The target was a protein from Streptomycetaceae annotated as containing a resolvase/invertase-type recombinase catalytic domain, and the sequence used may represent only one domain of it. Its binding site combined helical residues (Y31, T34, F35, K79, F89, N90, A93, E94 and E97), a strand running from F102 to I105, and the loop residues F7, W37, T107 and R108. The binder was a 114-residue nanobody, numbered sequentially rather than by an antibody scheme.

Target sequence: MPPTIPFQVVLYLAKSNSAFPERELRMCESYANTFNWDISLIVVDDETHAKGPEHRPMLQAALQRLLDRRAGAILVPTKATISPIDGEFNEFAERVEKASGFIQIATRR

Starting nanobody: QVQLVETGGGLVQPGGSLRLSCTASGFTFSLYPMTWYRQAPGKQRELVAVINGSGSYTNYTDSVRGRFTISRDNTKNMVYLQMNSLKPEDTAVYYCNVDFGDSWGQGTQVTVSS

Co-folded model of the target and the binder:
């Protein structure tokens, strides 16, 4: 049979103390492998202290990937990567849904 | 506070079917994907199936693909797992989760024995 195109996701990460989040990257890669997802783009914001989702340039780039129909979901290691504040997370999730996508949280613990 | 309650487990013969239910509360249910997990004795908890918030996308681990079906009813805050063609290796405690909270339900036991 000809190969099918796997479901495409964009992986969104945030740095902590200017360090690249290697543990979080590996968690998300393991999650994606479980469901045969293709991580077609990885975007990383610098420290996100006190910045809402609308003020994070790489998160907005991830949303744009959904709007461009190049991915079907934004994969993150935790809810707090987007925002620990329910209102902020839900508002962003509604924008993602309007782009015909969804946010997937990779953590299983 | 997130609360998850799993029901519908039981004892069934190989080849049988069960339908698990999960009632969720404490978050805006329709915006979050839900995942079914299972944990057999002496093993780590493992992913089984995932459904996105709207229900338009589902996926499964290879061991259950074609036998299990995940679904949701956003008007009732419910997630379901229809399990067909059950095998002894499906024996486990099954859990649903929203994947961001620290809370787990008690799970529901599924036992498949000849």
């Amino acid at each position: 049979m000809p190969p099918t195109i796997p479901f495409q996701v964009v992986l969104y990460l945030a740095k902590s103390n200017s360090a690249f989040p290697e543990r979080e990257l590996r968690m998300c890669e393991s999650y994606a492998n479980t469901f045969n997802w293709d991580i077609s783009l990885i975007v990383v914001d610098d420290e996100t202290h006190a910045k809402g989702p609308e003020h994070r340039p790489m998160l907005q780039a991830a949303l744009q990937r959904l709007l461009d129909r190049r991915a079907g979901a934004i994969l993150v290691p935790t809810k707090a990567t987007i925002s620990p504040i329910d209102g902020e997370f839900n508002e962003f999730a509604e924008r993602v849904e309007k782009a015909s996508g969804f946010i997937q949280i990779a953590t299983r613990r | 506070q997130v609360q998850l309650v799993e029901t519908g487990g039981g004892l069934v013969q190989p080849g049988g079917s069960l339908r698990l239910s999960c009632t969720a509360s404490g978050f805006t249910f329709s915006l979050y994907p839900m995942t079914w997990y299972r944990q057999a004795p002496g093993k780590q908890r493992e992913l089984v199936a995932v459904i996105n918030g709207s229900g338009s996308y589902t996926n499964y681990t290879d061991s259950v693909r074609g036998r299990f079906t995940i679904s949701r009813d956003n008007t009732k805050n419910m997630v379901y797992l229809q399990m067909n063609s059950l095998k002894p290796e499906d024996t486990a405690v099954y859990y649903c989760n929203v994947d961001f909270g620290d809370s787990w339900g008690q799970g529901t036991q599924v036992t498949v024995s000849s």

In the starting model, CDR1 lay against the target's F89, N90 and E94 and part of the strand. CDR2 and the framework residue L47 covered an aromatic patch that included the target's F7, F35, W37 and F102, while F100 of CDR3 rested on the target's K79 and I105. Every structure and binding outcome described here was computed rather than measured. Each candidate carried one change to the reference, meaning the best design up to that point, which was initially the starting nanobody.

The first candidate, Y32T, replaced a CDR1 tyrosine that lay against the target's F89 and hydrogen-bonded to its N90. The change was predicted to be strongly deleterious. The complex could no longer be modelled with confidence, so no new contacts could be assigned. Threonine keeps a hydroxyl, but it was probably too short to stand in for the tyrosine.

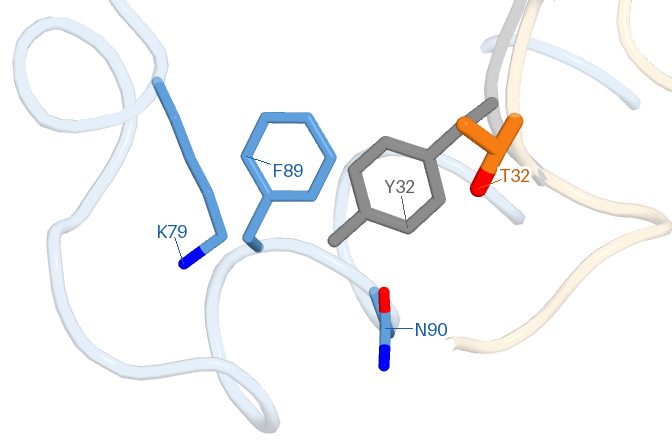
Y32T beside the target's K79, F89 and N90, with the old side chain in gray, the new one in orange and target residues in blue. These views use one predicted model apiece and draw its polar contacts as dashes; the text follows the consensus of the predictions, so the two can differ.

P33N altered the neighbouring proline, which sat on the target's strand at F102, I103 and Q104. Computed binding went down sharply. The asparagine stayed against F102 and hydrogen-bonded to Q104 and the I103 backbone, and the binder's D99 engaged the target's I105, but the binder's T28 lost its hydrogen bond to the target's N90. Accommodating the longer side chain may have displaced CDR1.

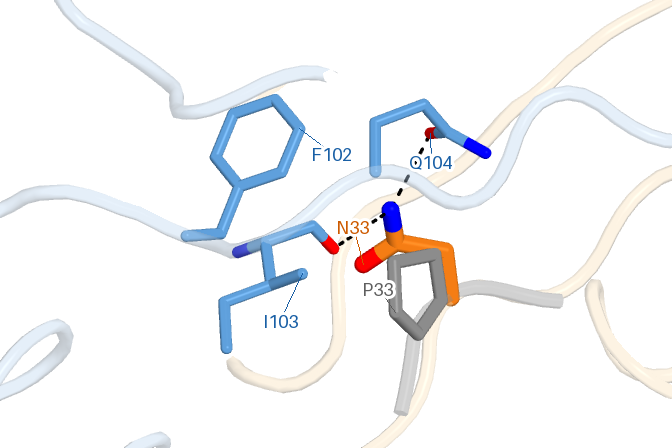
P33N with the target's F102, I103 and Q104.

Also in CDR1, L31I exchanged a leucine resting on the target's N90 and E94 for its isomer. The predicted effect was strongly deleterious. Isoleucine retained only E94, and the bond from the binder's T28 to N90 was lost, although the binder's D99 gained one to the target's Q104. Branching closer to the backbone seemed to fit this helix poorly.

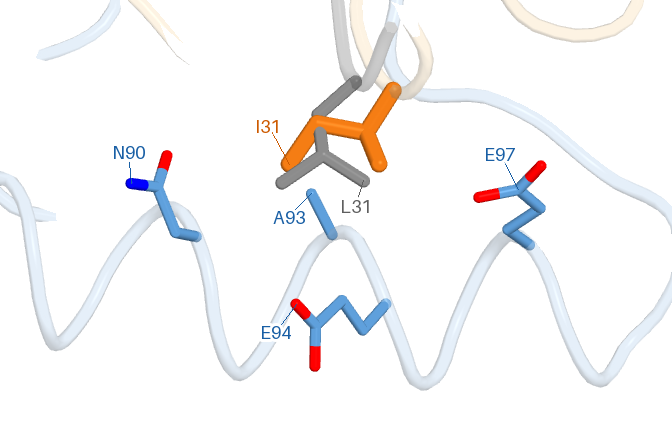
L31I with the target's N90, A93, E94 and E97.

In CDR2, N52G removed a side chain that leaned on the target's F102. Computed binding went down. Glycine only grazed the ring, and a new hydrogen bond between the binder's D99 and the target's Q104 did not compensate. The likely costs were reduced cover for F102 and a more flexible loop.

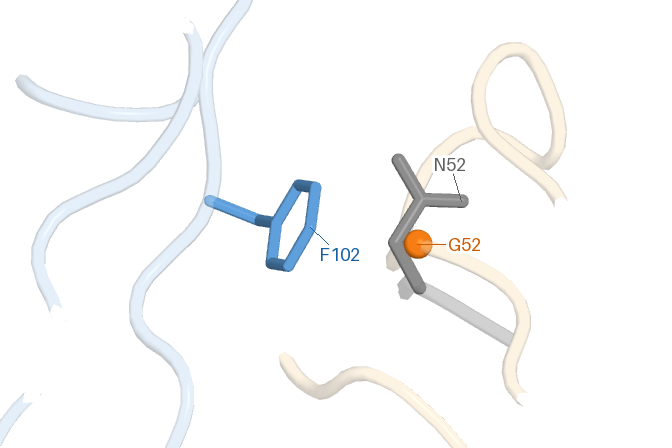
N52G with the target's F102.

V50R put arginine in place of a CDR2 valine that contacted the target's F35. This was predicted to be highly deleterious, and no reliable arrangement of the two chains emerged. A long, charged side chain presumably had neither room nor a suitable partner on this aromatic surface.

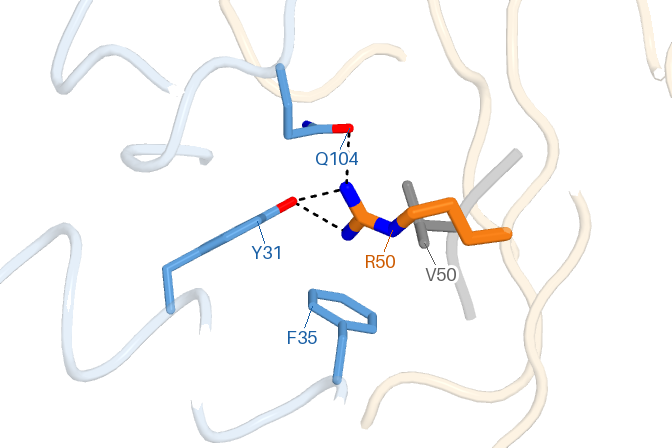
V50R with the target's Y31, F35 and Q104.

D99E lengthened a CDR3 aspartate that only brushed the target's Q104, I105 and T107. The candidate showed a drop in computed binding. The glutamate nevertheless reached further, lying against I105 and hydrogen-bonding to T107, so the contacts did not explain the result.

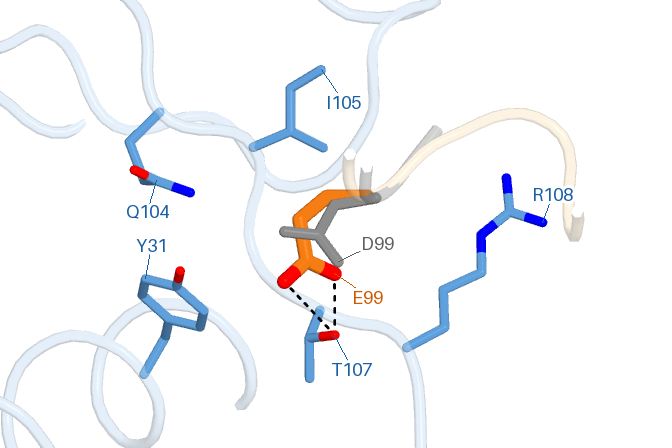
D99E with the target's Y31, Q104, I105, T107 and R108.

Y57W enlarged a CDR2 tyrosine that nestled among the target's F7, W37 and F102 and formed a hydrogen bond with W37. Computed binding went down steeply. With no trustworthy model of the complex, the cause could only be inferred: tryptophan is aromatic too, but it is bulkier and lacks the tyrosine hydroxyl.

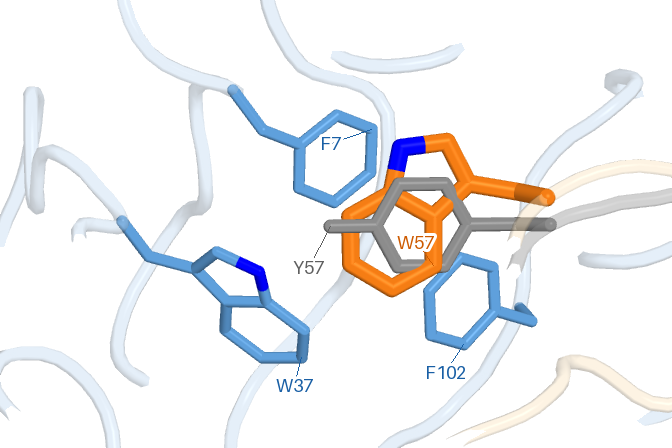
Y57W with the target's F7, W37 and F102.

Y32I offered a branched aliphatic residue in place of the CDR1 tyrosine that met the target's F89 and N90. It was predicted to be strongly deleterious. Isoleucine still touched F89, and the binder's D99 settled against the target's I105 and T107, but the hydrogen bond from position 32 to N90 was gone. Hydrophobic contact alone was apparently insufficient.

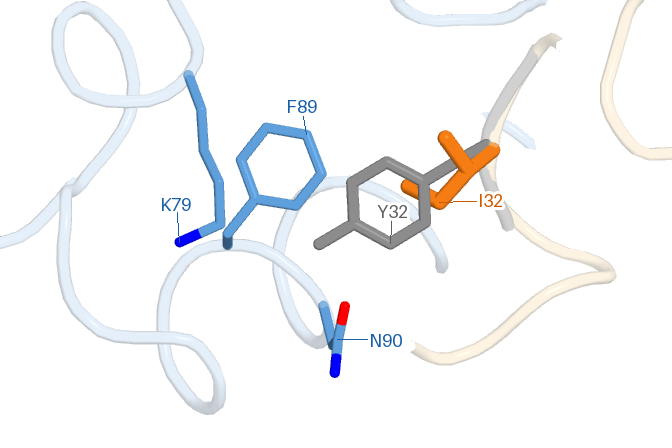
Y32I with the target's K79, F89 and N90.

With Y57D, a short acidic residue took the place of the tyrosine among the target's F7, W37 and F102. A large loss of binding was computed, and the nanobody's placement became uncertain. Aspartate probably left the aromatic pocket unfilled while introducing a charge that is costly to remove from water.

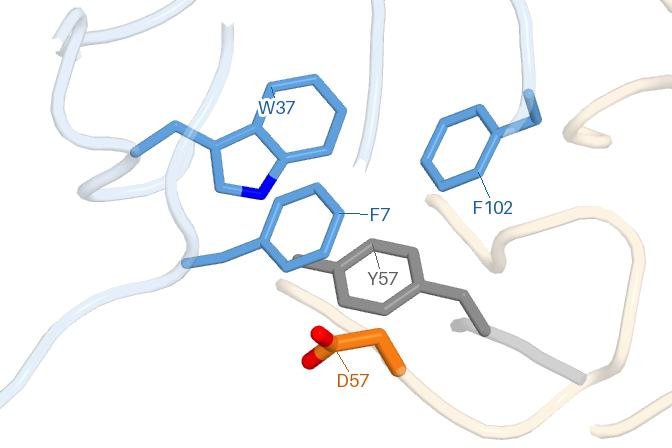
Y57D with the target's F7, W37 and F102.

Y32F removed only the hydroxyl from the tyrosine that contacted the target's F89 and hydrogen-bonded to N90. The change was predicted to be deleterious, though less so than threonine or isoleucine. Phenylalanine kept the F89 contact without the hydrogen bond, and the binder's D99 gained contact with the target's I105. Together, these variants suggested that both the ring and its hydroxyl contributed.

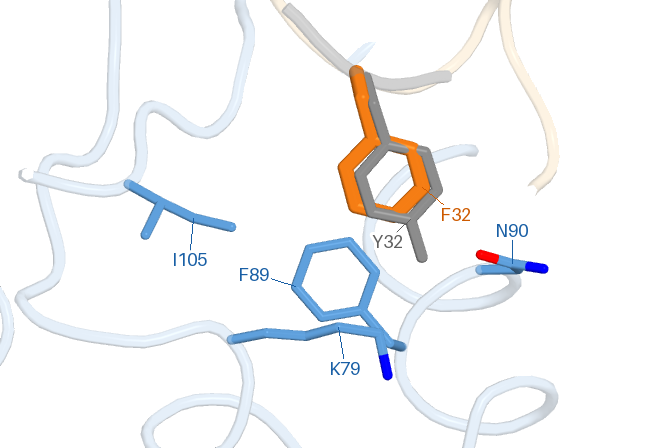
Y32F with the target's K79, F89, N90 and I105.

Y57V substituted a small hydrophobic residue for the tyrosine bound to the target's F7, W37 and F102. Computed binding went down by a wide margin. Valine kept F7 and F102 but lost W37, and the nanobody shifted. Its Y37, V50 and G53 backbone made new contacts with the target's Y31, F102 and E97, respectively, while its T28, P33 and N59 lost their links to N90, Q104 and the F35 backbone. The tyrosine thus appeared to help set the orientation of the whole binder.

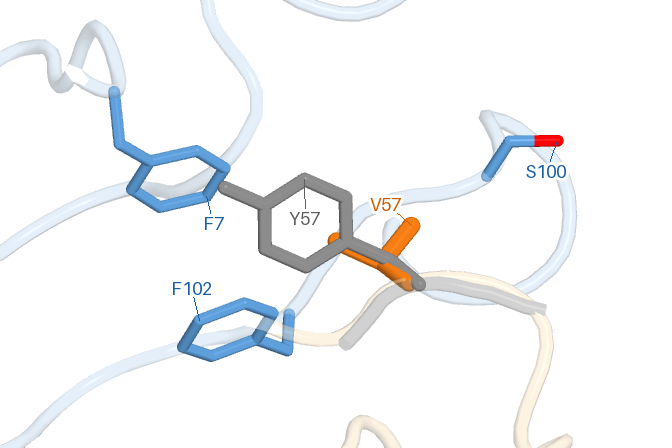
Y57V with the target's F7, S100 and F102, the old binder being laid onto the new pose.

L31D introduced a negative charge where leucine had lain against the target's N90 and E94. The prediction was strongly deleterious, with no dependable binding geometry. Aspartate would offer little nonpolar surface and was probably also repelled by the target's E94 and E97.

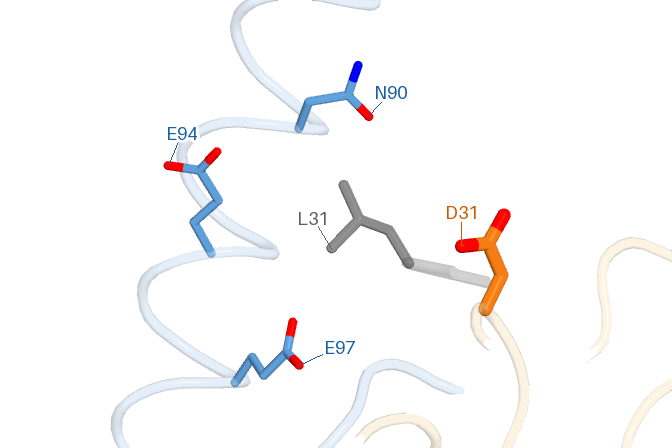
L31D with the target's N90, E94 and E97.

Y57R tested a long, basic side chain in place of the tyrosine in the target's pocket of F7, W37 and F102. This candidate was also predicted to be highly deleterious. Arginine left the pocket, contacting the target's G72 and S100 backbone and approaching the positive charge of its R69. The rest of the interface rearranged as it had with valine. Since aromatic, acidic, aliphatic and basic replacements all fared poorly, the pocket seemed to favor tyrosine's particular shape and hydrogen bonding.

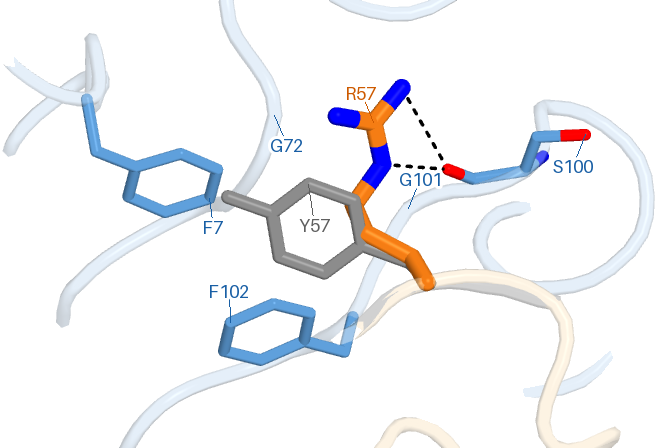
Y57R with the target's F7, G72, S100, G101 and F102, the old binder being laid onto the new pose.

N52D converted the CDR2 asparagine against the target's F102 into an acid of almost identical shape. Computed binding went down greatly, further than with glycine. The F102 contact survived and the binder's D99 hydrogen-bonded to the target's Q104, so lost contacts were not the explanation. A negative charge beside the aromatic ring may have cost more than having no side chain at all.

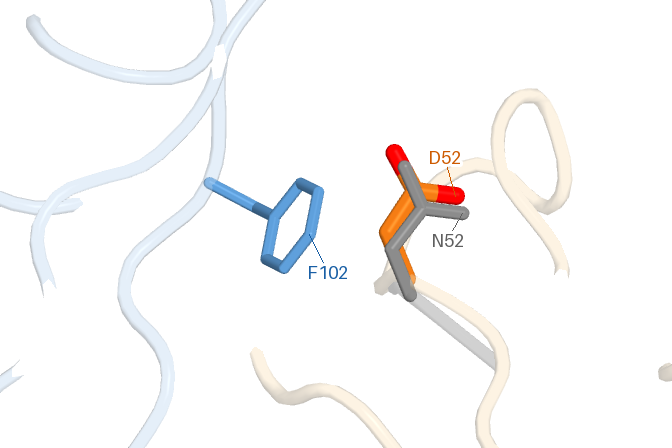
N52D with the target's F102.

In CDR3, G101D added a side chain to a glycine that made only a glancing contact with the target's R109. The change was predicted to be deleterious. The aspartate found no lasting partner, not even that arginine, although the binder's D99 again bonded to the target's Q104. The contacts offered little explanation, but the loop may have needed glycine's conformational freedom.

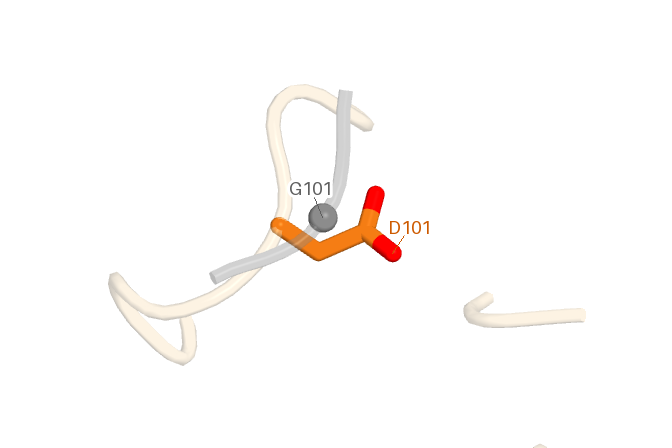
G101D, with no target residue close enough to be drawn.

S30R replaced a CDR1 serine that had no consistent contact with the target. It was predicted to be beneficial, and this candidate became the reference. The arginine formed salt bridges with the target's E94 and E97, which lie about one helical turn apart. The gain probably came from complementing this acidic patch at a position with no existing interaction to sacrifice.

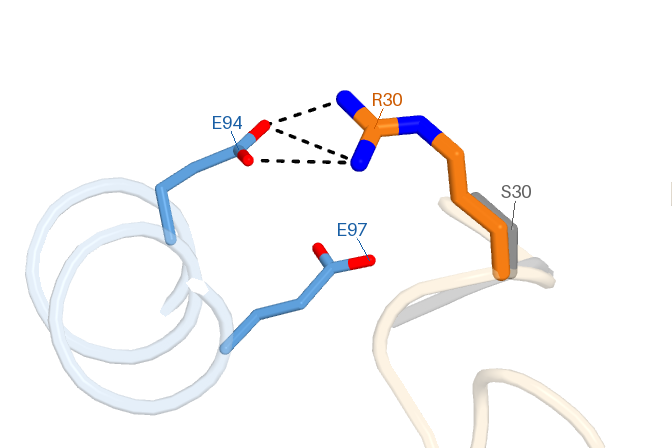
S30R with the target's E94 and E97.

P33S, made with R30 in place, revisited the proline on the target's F102, I103 and Q104. Computed binding went up, and the change was carried forward. Serine gave up the proline's packing but hydrogen-bonded to Q104, while the bond from the binder's T28 to the target's N90 persisted. Asparagine had also bonded to Q104, so the difference plausibly lay in serine's smaller size, although asparagine had been tested without R30.

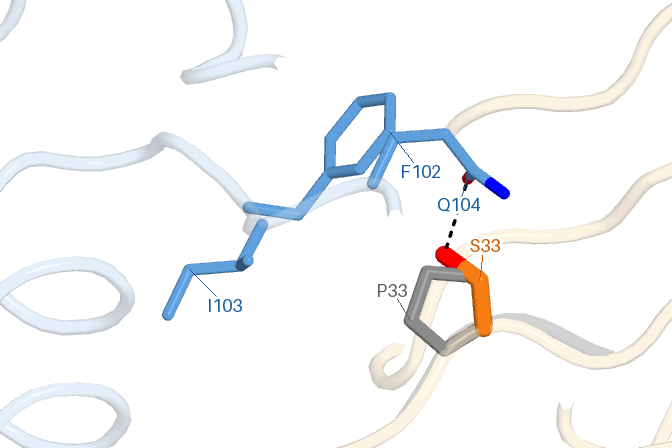
P33S with the target's F102, I103 and Q104.

The best design overall therefore combined S30R and P33S. Its predicted binding was far better than that of the starting nanobody, and its interface was modelled with confidence.

Final nanobody: QVQLVETGGGLVQPGGSLRLSCTASGFTFRLYSMTWYRQAPGKQRELVAVINGSGSYTNYTDSVRGRFTISRDNTKNMVYLQMNSLKPEDTAVYYCNVDFGDSWGQGTQVTVSS

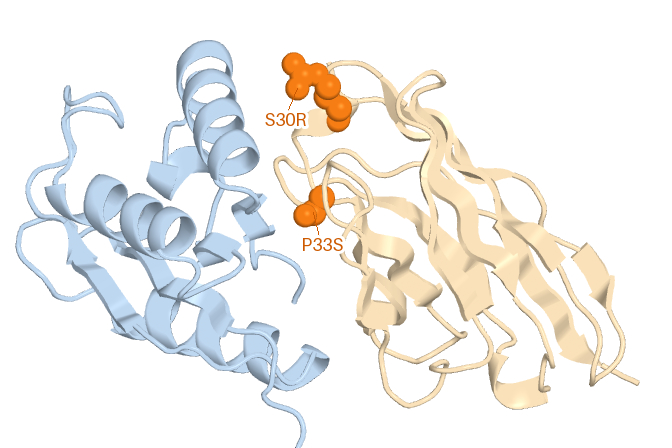
The whole final complex, with the target in pale blue, the binder in pale orange and the side chains that differ from the start as orange spheres.

Overall, the predictions favored a binder that preserved close-fitting aromatic and hydrophobic contacts and added well-placed polar ones. Tyrosine was preferred at binder position 57, filling the target's F7, W37 and F102 pocket and bonding to W37, and at position 32, covering F89 and bonding to N90. Leucine suited position 31 against the target's helix, valine suited position 50 against F35, and a neutral asparagine suited position 52 against F102. The binder's T28, L47, N59 and F100 also supported the modelled interface, but were never varied.

The predicted gains came from a long, basic side chain at binder position 30, facing the target's E94 and E97, and a small polar one at position 33, facing Q104. The predictions argued against replacing either tyrosine, placing charges on the aromatic patch, putting an acid or a β-branched residue at position 31, or using the larger asparagine at position 33. In CDR3, they favored leaving D99 and G101 as they were.